Researcher: The target is an HNH domain-containing protein, possibly just one domain of it, and the site is a mostly helical surface. The binder is a 94-residue minibinder.

Target sequence: MTEQQEKQRRYALAKSGGVCEVCGQRPLCGALQGAHRIGNTKSNRAKYGDFIIDHILNIGMTCSLRCNDALDISRNEGACIALCKAIYEREALKYQTGRQ

Starting binder: QLGLEEERNGVRIMLSRSPGAVYFMVLATGRVARRLRRLIRRLGVDPDNLTVLTDPAARAAAGADEDDVEPFVILRVPNDPRIVRRILRFLRNA

The predicted pose of the binder on its target:
Amino acid sequence: MTEQQEKQRRYALAKSGGVCEVCGQRPLCGALQGAHRIGNTKSNRAKYGDFIIDHILNIGMTCSLRCNDALDISRNEGACIALCKAIYEREALKYQTGRQ
Amino acid sequence: QLGLEEERNGVRIMLSRSPGAVYFMVLATGRVARRLRRLIRRLGVDPDNLTVLTDPAARAAAGADEDDVEPFVILRVPNDPRIVRRILRFLRNA
Repeated sequence: MTEQQEKQRRYALAKSGGVCEVCGQRPLCGALQGAHRIGNTKSNRAKYGDFIIDHILNIGMTCSLRCNDALDISRNEGACIALCKAIYEREALKYQTGRQ
Repeated sequence: QLGLEEERNGVRIMLSRSPGAVYFMVLATGRVARRLRRLIRRLGVDPDNLTVLTDPAARAAAGADEDDVEPFVILRVPNDPRIVRRILRFLRNA
């Protein structure tokens, strides 16, 4: 899990191109940090499961705590549903095409 | 912890297994979600382990007819083969 989480963080960082997803800035003095769209809490892990919470589509790169908080959709039920469906569809597509 | 995708005979069931729990992720109907809630109650699974996510716009459009809503269903059960197999059998035949 720790190794897989680190791989997913590295992939999200590469995909971001070094730019904060929320504000669009390239940090001069700080590093980008991985942020969860559906927050990484014990309650959310029990509700959604680790697969959803740790999924690459649930991770974005942000430059600050303010932008991290802005990424959080945990209280927006419609956004959470849409994200869960997007994750489901992406993984179902991989299965249908024979990708592992 | 591992994510596991499982699809059989075109059925849209996705599983994620962990040592303590199995999560089922299913795009279902309101009827299937209701029947699944009754089934897990009979199996002794806490009904709060069933999360039924309904698009608010779709819920408003459906009005009183909850069977026309297509919820995304997340179900957490104990990692007990008898419970898991019973849930799978239900979902495959729904």

Modeller: The structures and binding effects may be plausible, but all are computed rather than measured.

Researcher: What does Leu27→Ala do in the binder's third strand?

Modeller: It is predicted to diminish binding. Leu27 rests against target Lys85 and Tyr88, which alanine is probably too short to reach. The candidate has no reliable pose to confirm that.

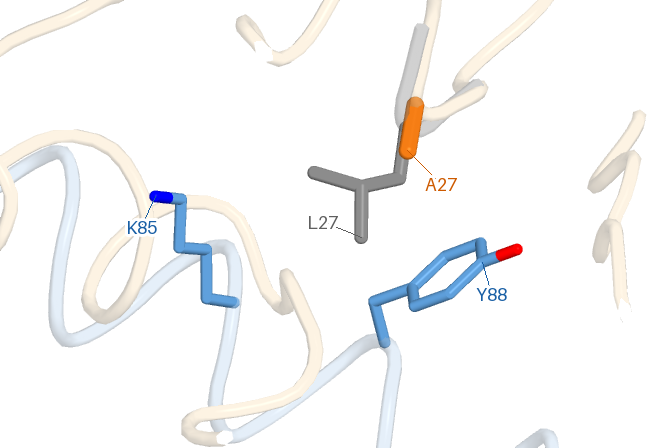
Leu27→Ala laid onto the earlier pose near target Lys85 and Tyr88, with the old side chain gray, the new one orange and target residues blue. Dashes in these pictures mark polar contacts in a single prediction; some don't hold up in repeat predictions, and the text doesn't count them.

Researcher: And Tyr23→Glu + Leu53→Phe + Phe72→Glu, across three strands?

Modeller: The calculation disfavors it. Tyr23 hydrogen-bonds to the backbone of target Arg45 and Ala46, Leu53 meets target Tyr48, Ile81 and Cys84, and Phe72 covers Cys84, Lys85 and Tyr88. Burying a charge at 72 could be costly, but the new arrangement is uncertain and no mutation is isolated.

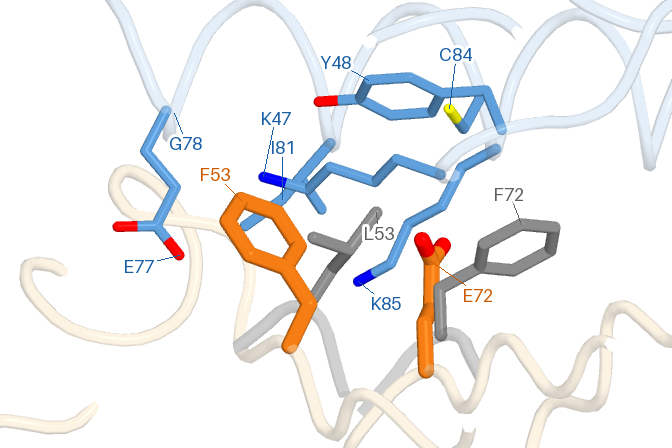
Leu53→Phe + Phe72→Glu laid onto the earlier pose near target Tyr48, Ile81, Cys84 and Lys85.

Researcher: How about Asp55→Ile, in a loop?

Modeller: That is expected to be a weaker binder. Asp55 only grazes target Ile81, and the candidate cannot be placed confidently, so the contacts leave this unexplained.

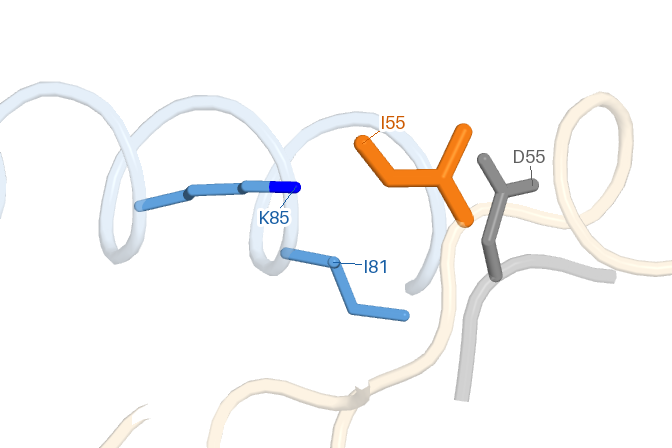
Asp55→Ile near target Ile81 and Lys85.

Researcher: What about Gly3→Thr + Met14→Ala + Tyr23→Glu?

Modeller: It is predicted to boost binding greatly and becomes the running best. Glu23 trades tyrosine's hydrogen bonds for ones to the backbone of target Asp50 and Phe51, despite Asp50's like charge. Binder Thr51 gains a bond to the backbone of target Lys47. Ala14, in the second strand, keeps target Tyr88 but loses Glu91, while loop position 3 makes no lasting contact. Carboxylates suit backbone NH groups, so Glu23 is a plausible contributor, though it is not isolated.

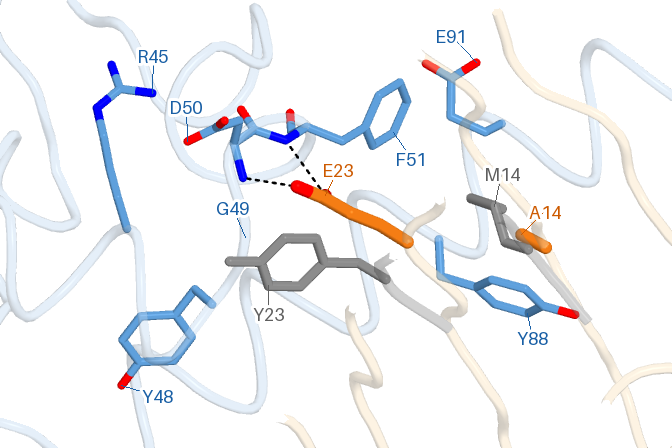
Tyr23→Glu + Met14→Ala near target Asp50, Phe51, Tyr88 and Glu91.

Researcher: What happens with Ala14→Met?

Modeller: It is computed to be favorable and is carried forward. The restored methionine reaches target Glu91 and Ala92 as well as Tyr88, suggesting that a long, flexible side chain covers this helix better. Binder Arg12 and Arg76 gain salt bridges to target Glu89 and Asp50, respectively, although binder Leu2, Leu4 and Pro56 lose some packing.

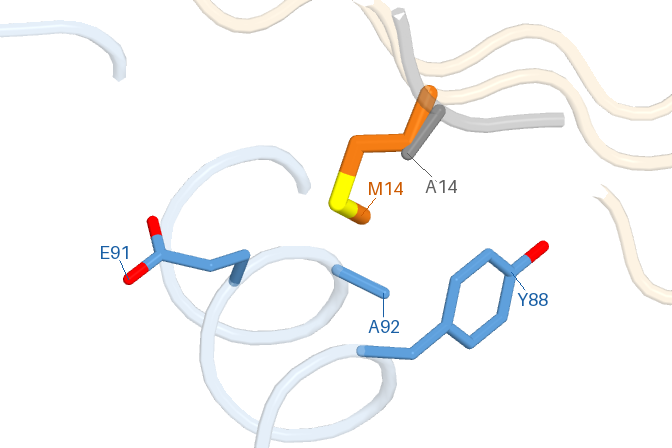
Ala14→Met near target Tyr88, Glu91 and Ala92.

Researcher: And Glu23→Asn + Glu70→Gln + Phe72→Tyr?

Modeller: This is strongly disfavored by the calculation, with no dependable pose. Asparagine may miss Glu23's bonds to the target backbone, and tyrosine's hydroxyl may fit poorly around target Cys84. Loop residue Glu70 only brushes target Lys85. Their effects cannot be separated.

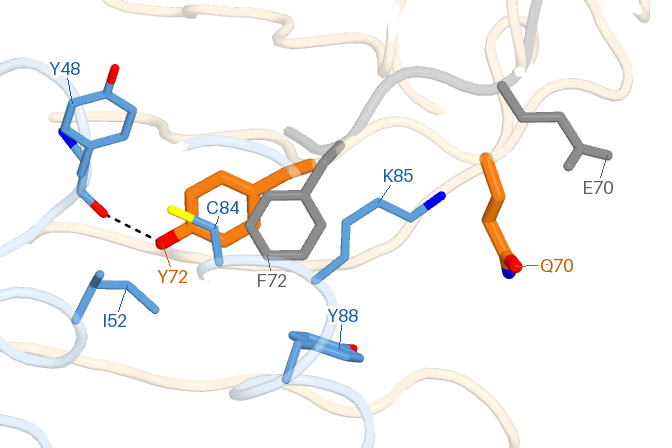
Phe72→Tyr + Glu70→Gln near target Cys84, Lys85 and Tyr88.

Researcher: How does Leu53→Val fare, in the fourth strand?

Modeller: It is expected to be a much weaker binder. Leu53 lies against target Tyr48 and Ile81. Valine's placement is unresolved, but it is presumably too short to span that hydrophobic pair.

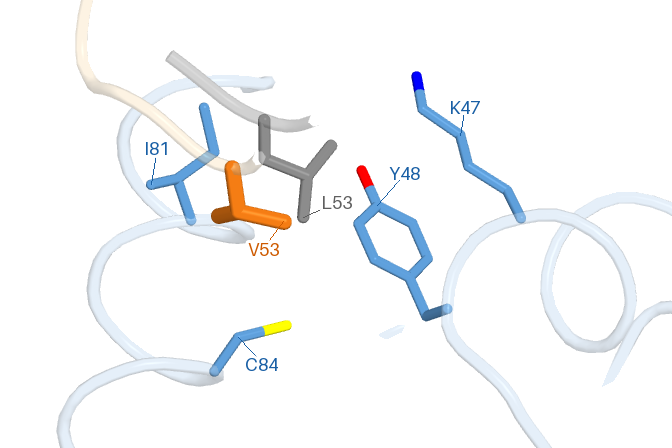
Leu53→Val near target Tyr48 and Ile81.

Researcher: What about Leu4→Phe + Phe72→Tyr + Arg76→His?

Modeller: Together they are computed to be highly unfavorable. Loop residue Phe4 keeps target Tyr95 and adds Glu91, and Tyr72 retains phenylalanine's partners. His76, in the fifth strand, touches target Ala46 but lacks the Asp50 salt bridge. Binder Arg12 also loses packing with target Tyr88, as does Met25 with target Ile52. Any of these losses could matter.

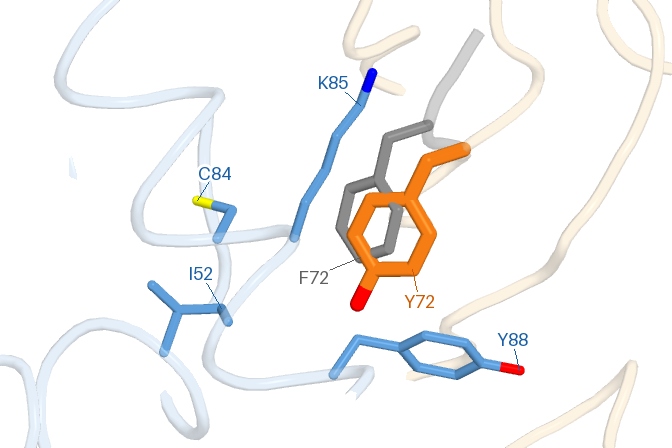
Phe72→Tyr near target Ile52, Cys84, Lys85 and Tyr88.

Researcher: And Ile74→Phe, in the fifth strand?

Modeller: The calculation disfavors it. Phenylalanine keeps target Tyr48 and adds Lys47 and Gly49, while binder Ile13 gains a backbone hydrogen bond to target Tyr88. These added contacts do not explain the decline.

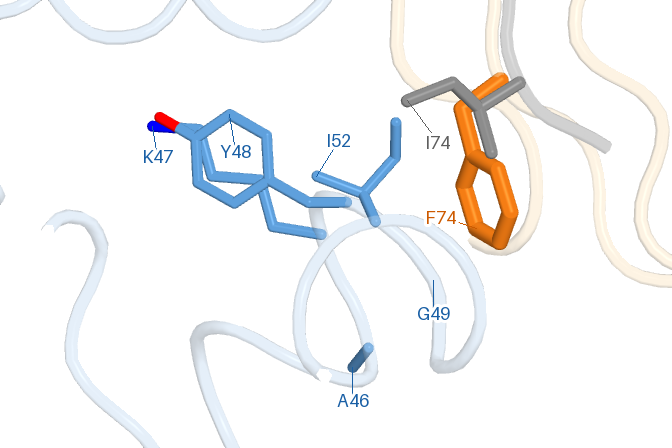
Ile74→Phe near target Lys47, Tyr48 and Gly49.

Researcher: What does Leu4→Arg do?

Modeller: It is predicted to boost binding and joins the running best. Both side chains lie against target Tyr95, so the benefit may come from the surrounding loop settling differently. Binder Leu2 gains packing with target Glu91 and a backbone hydrogen bond to Tyr95. Binder Glu5 gains a hydrogen bond to target Tyr88, while Arg12's backbone loses one.

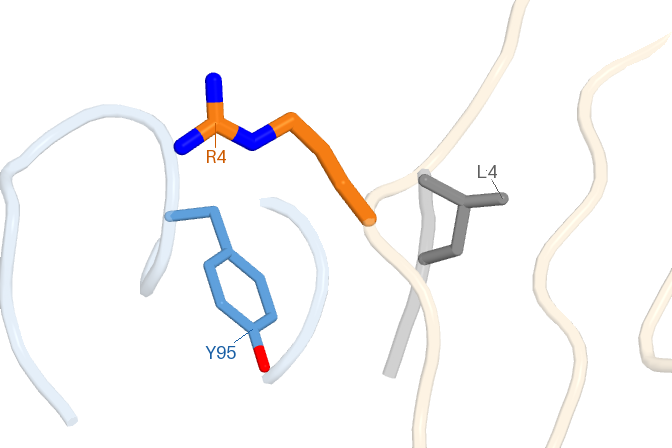
Leu4→Arg near target Tyr95.

Researcher: How about Asp55→Asn + Pro56→Leu + Arg59→His, around the second helix?

Modeller: That candidate is expected to be a far weaker binder, and its pose is uncertain. Pro56 sits against target Glu77, while Asp55 and Arg59 merely skim target Ile81 and Glu77. Altered local shape is possible, but such light contacts explain little.

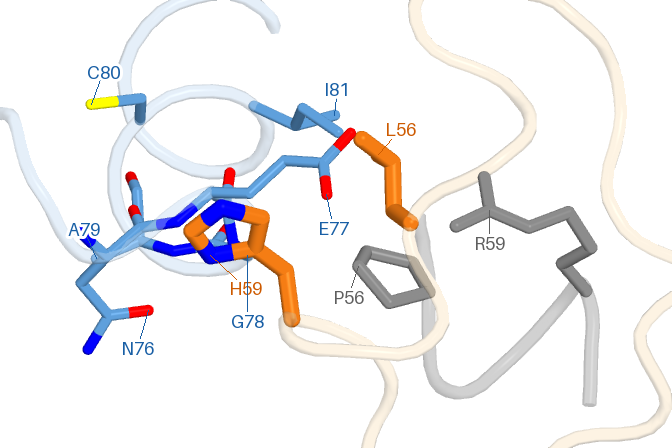
Pro56→Leu + Arg59→His laid onto the earlier pose near target Glu77, Gly78 and Ile81.

Researcher: And Leu53→Val with Arg4 present?

Modeller: Again it is strongly disfavored by the calculation. No trustworthy pose emerges, but the repeat supports the inference that target Tyr48 and Ile81 need leucine's reach.

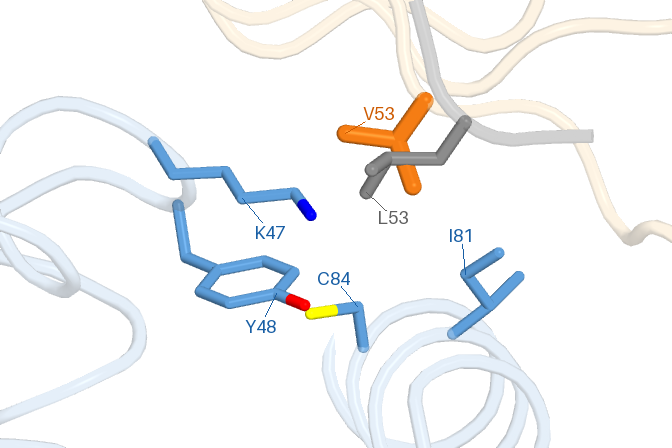
Leu53→Val near target Lys47, Tyr48, Ile81 and Cys84.

Researcher: What comes of Glu5→Leu + Ser16→Gln + Glu23→Arg?

Modeller: The set is predicted to diminish binding sharply. Leucine cannot reproduce Glu5's side-chain hydrogen bonding to target Tyr88, glutamine may crowd target Phe51 where second-strand Ser16 fits, and arginine replaces an acceptor facing the target backbone with a donor. Without a settled pose or separate mutations, these remain possibilities.

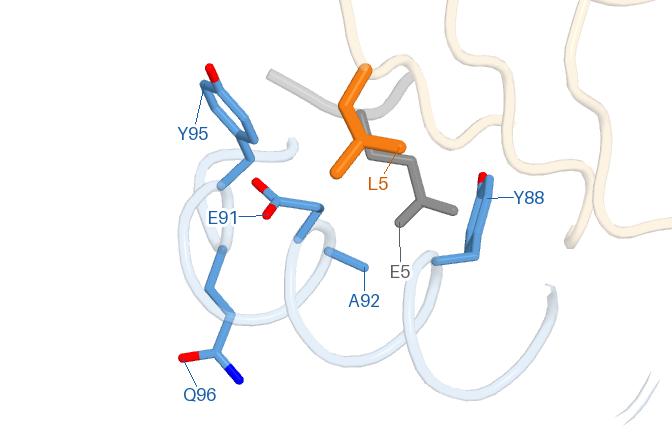
Glu5→Leu near target Tyr88, Ala92 and Tyr95.

Researcher: And Met25→Leu, in the third strand?

Modeller: It is computed to be roughly neutral, so methionine stays. Leucine keeps target Phe51 and Tyr88 but loses Ile52, as do binder Phe72 and Ile74. Binder Leu27 gains target Lys85, perhaps compensating.

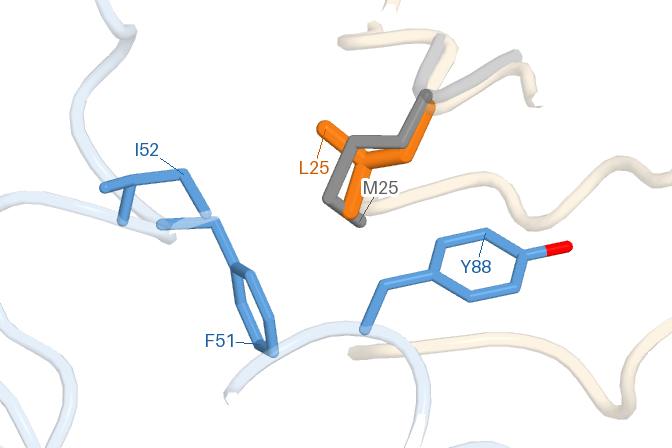
Met25→Leu near target Phe51, Ile52 and Tyr88.

Researcher: What about Asp46→Ser + Thr51→Arg + Asn93→Ser?

Modeller: Predicted binding is about the same, and the running best stands. Binder positions 46, in a loop, and 93, in the third helix, have no persistent target contact. Fourth-strand Arg51 still touches target Lys47 but loses threonine's bond to its backbone. Binder Leu53 gains Lys47, while Phe72 and Ile74 lose target Ile52, so these contacts seem negotiable.

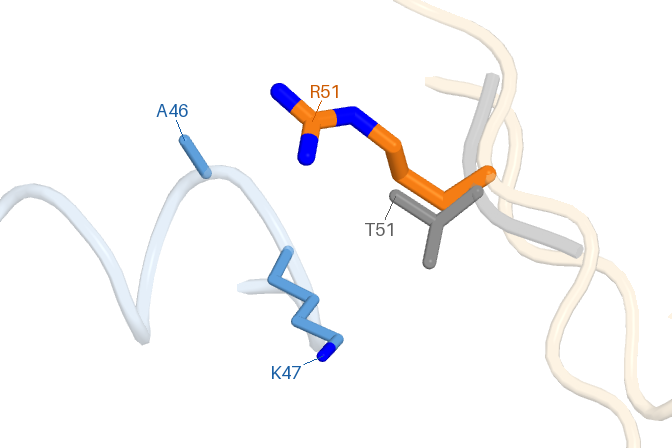
Thr51→Arg near target Ala46 and Lys47.

Researcher: How does Arg4→Ala fare?

Modeller: It is expected to bind about equally well, so arginine stays. Alanine also touches target Tyr95. This suggests that the earlier gain owes more to replacing leucine than to arginine's charge or length.

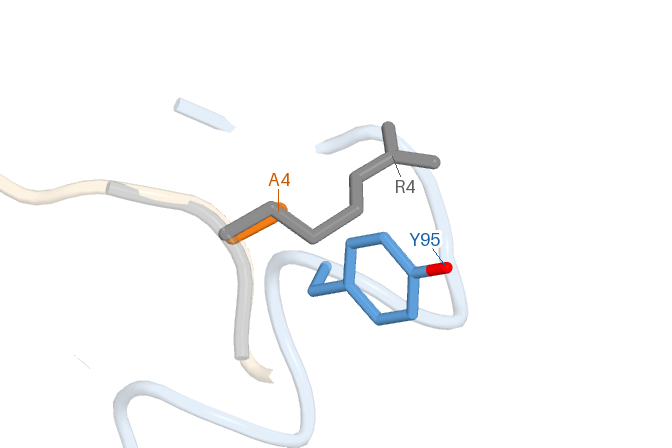
Arg4→Ala near target Tyr95.

Researcher: Which design ranks highest overall?

Modeller: The one carrying Gly3→Thr + Leu4→Arg + Tyr23→Glu. It is expected to be a much stronger binder than the start, with a confidently modelled interface.

Its sequence: QLTREEERNGVRIMLSRSPGAVEFMVLATGRVARRLRRLIRRLGVDPDNLTVLTDPAARAAAGADEDDVEPFVILRVPNDPRIVRRILRFLRNA

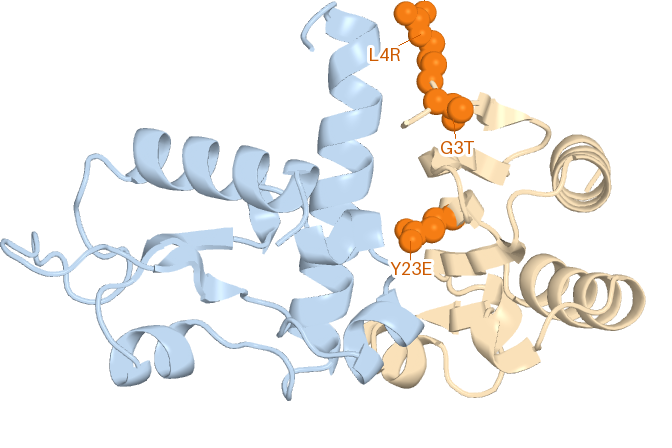
The final complex, with the target pale blue, the binder pale orange and side chains that differ from the start as orange spheres.

Researcher: What does this target want from a binder?

Modeller: The predictions favor a hydrophobic sheet face: binder Met14, Met25, Leu27 and Phe72 around target Tyr88, and Leu53 and Ile74 against target Tyr48. At the edges, they favor designs with Glu23 bonding to the backbone of target Asp50 and Phe51, Glu5 to Tyr88, and Arg12 pairing with target Glu89, though none of these is isolated. Binder position 4 does better with arginine or alanine than leucine, and 25 accepts methionine or leucine.

They disfavor shrinking 14 or 27 to alanine or 53 to valine, enlarging 74 to phenylalanine, and placing isoleucine at 55. Polar replacements at 72 and changes around Pro56 also look risky, though that evidence comes only from combined mutations.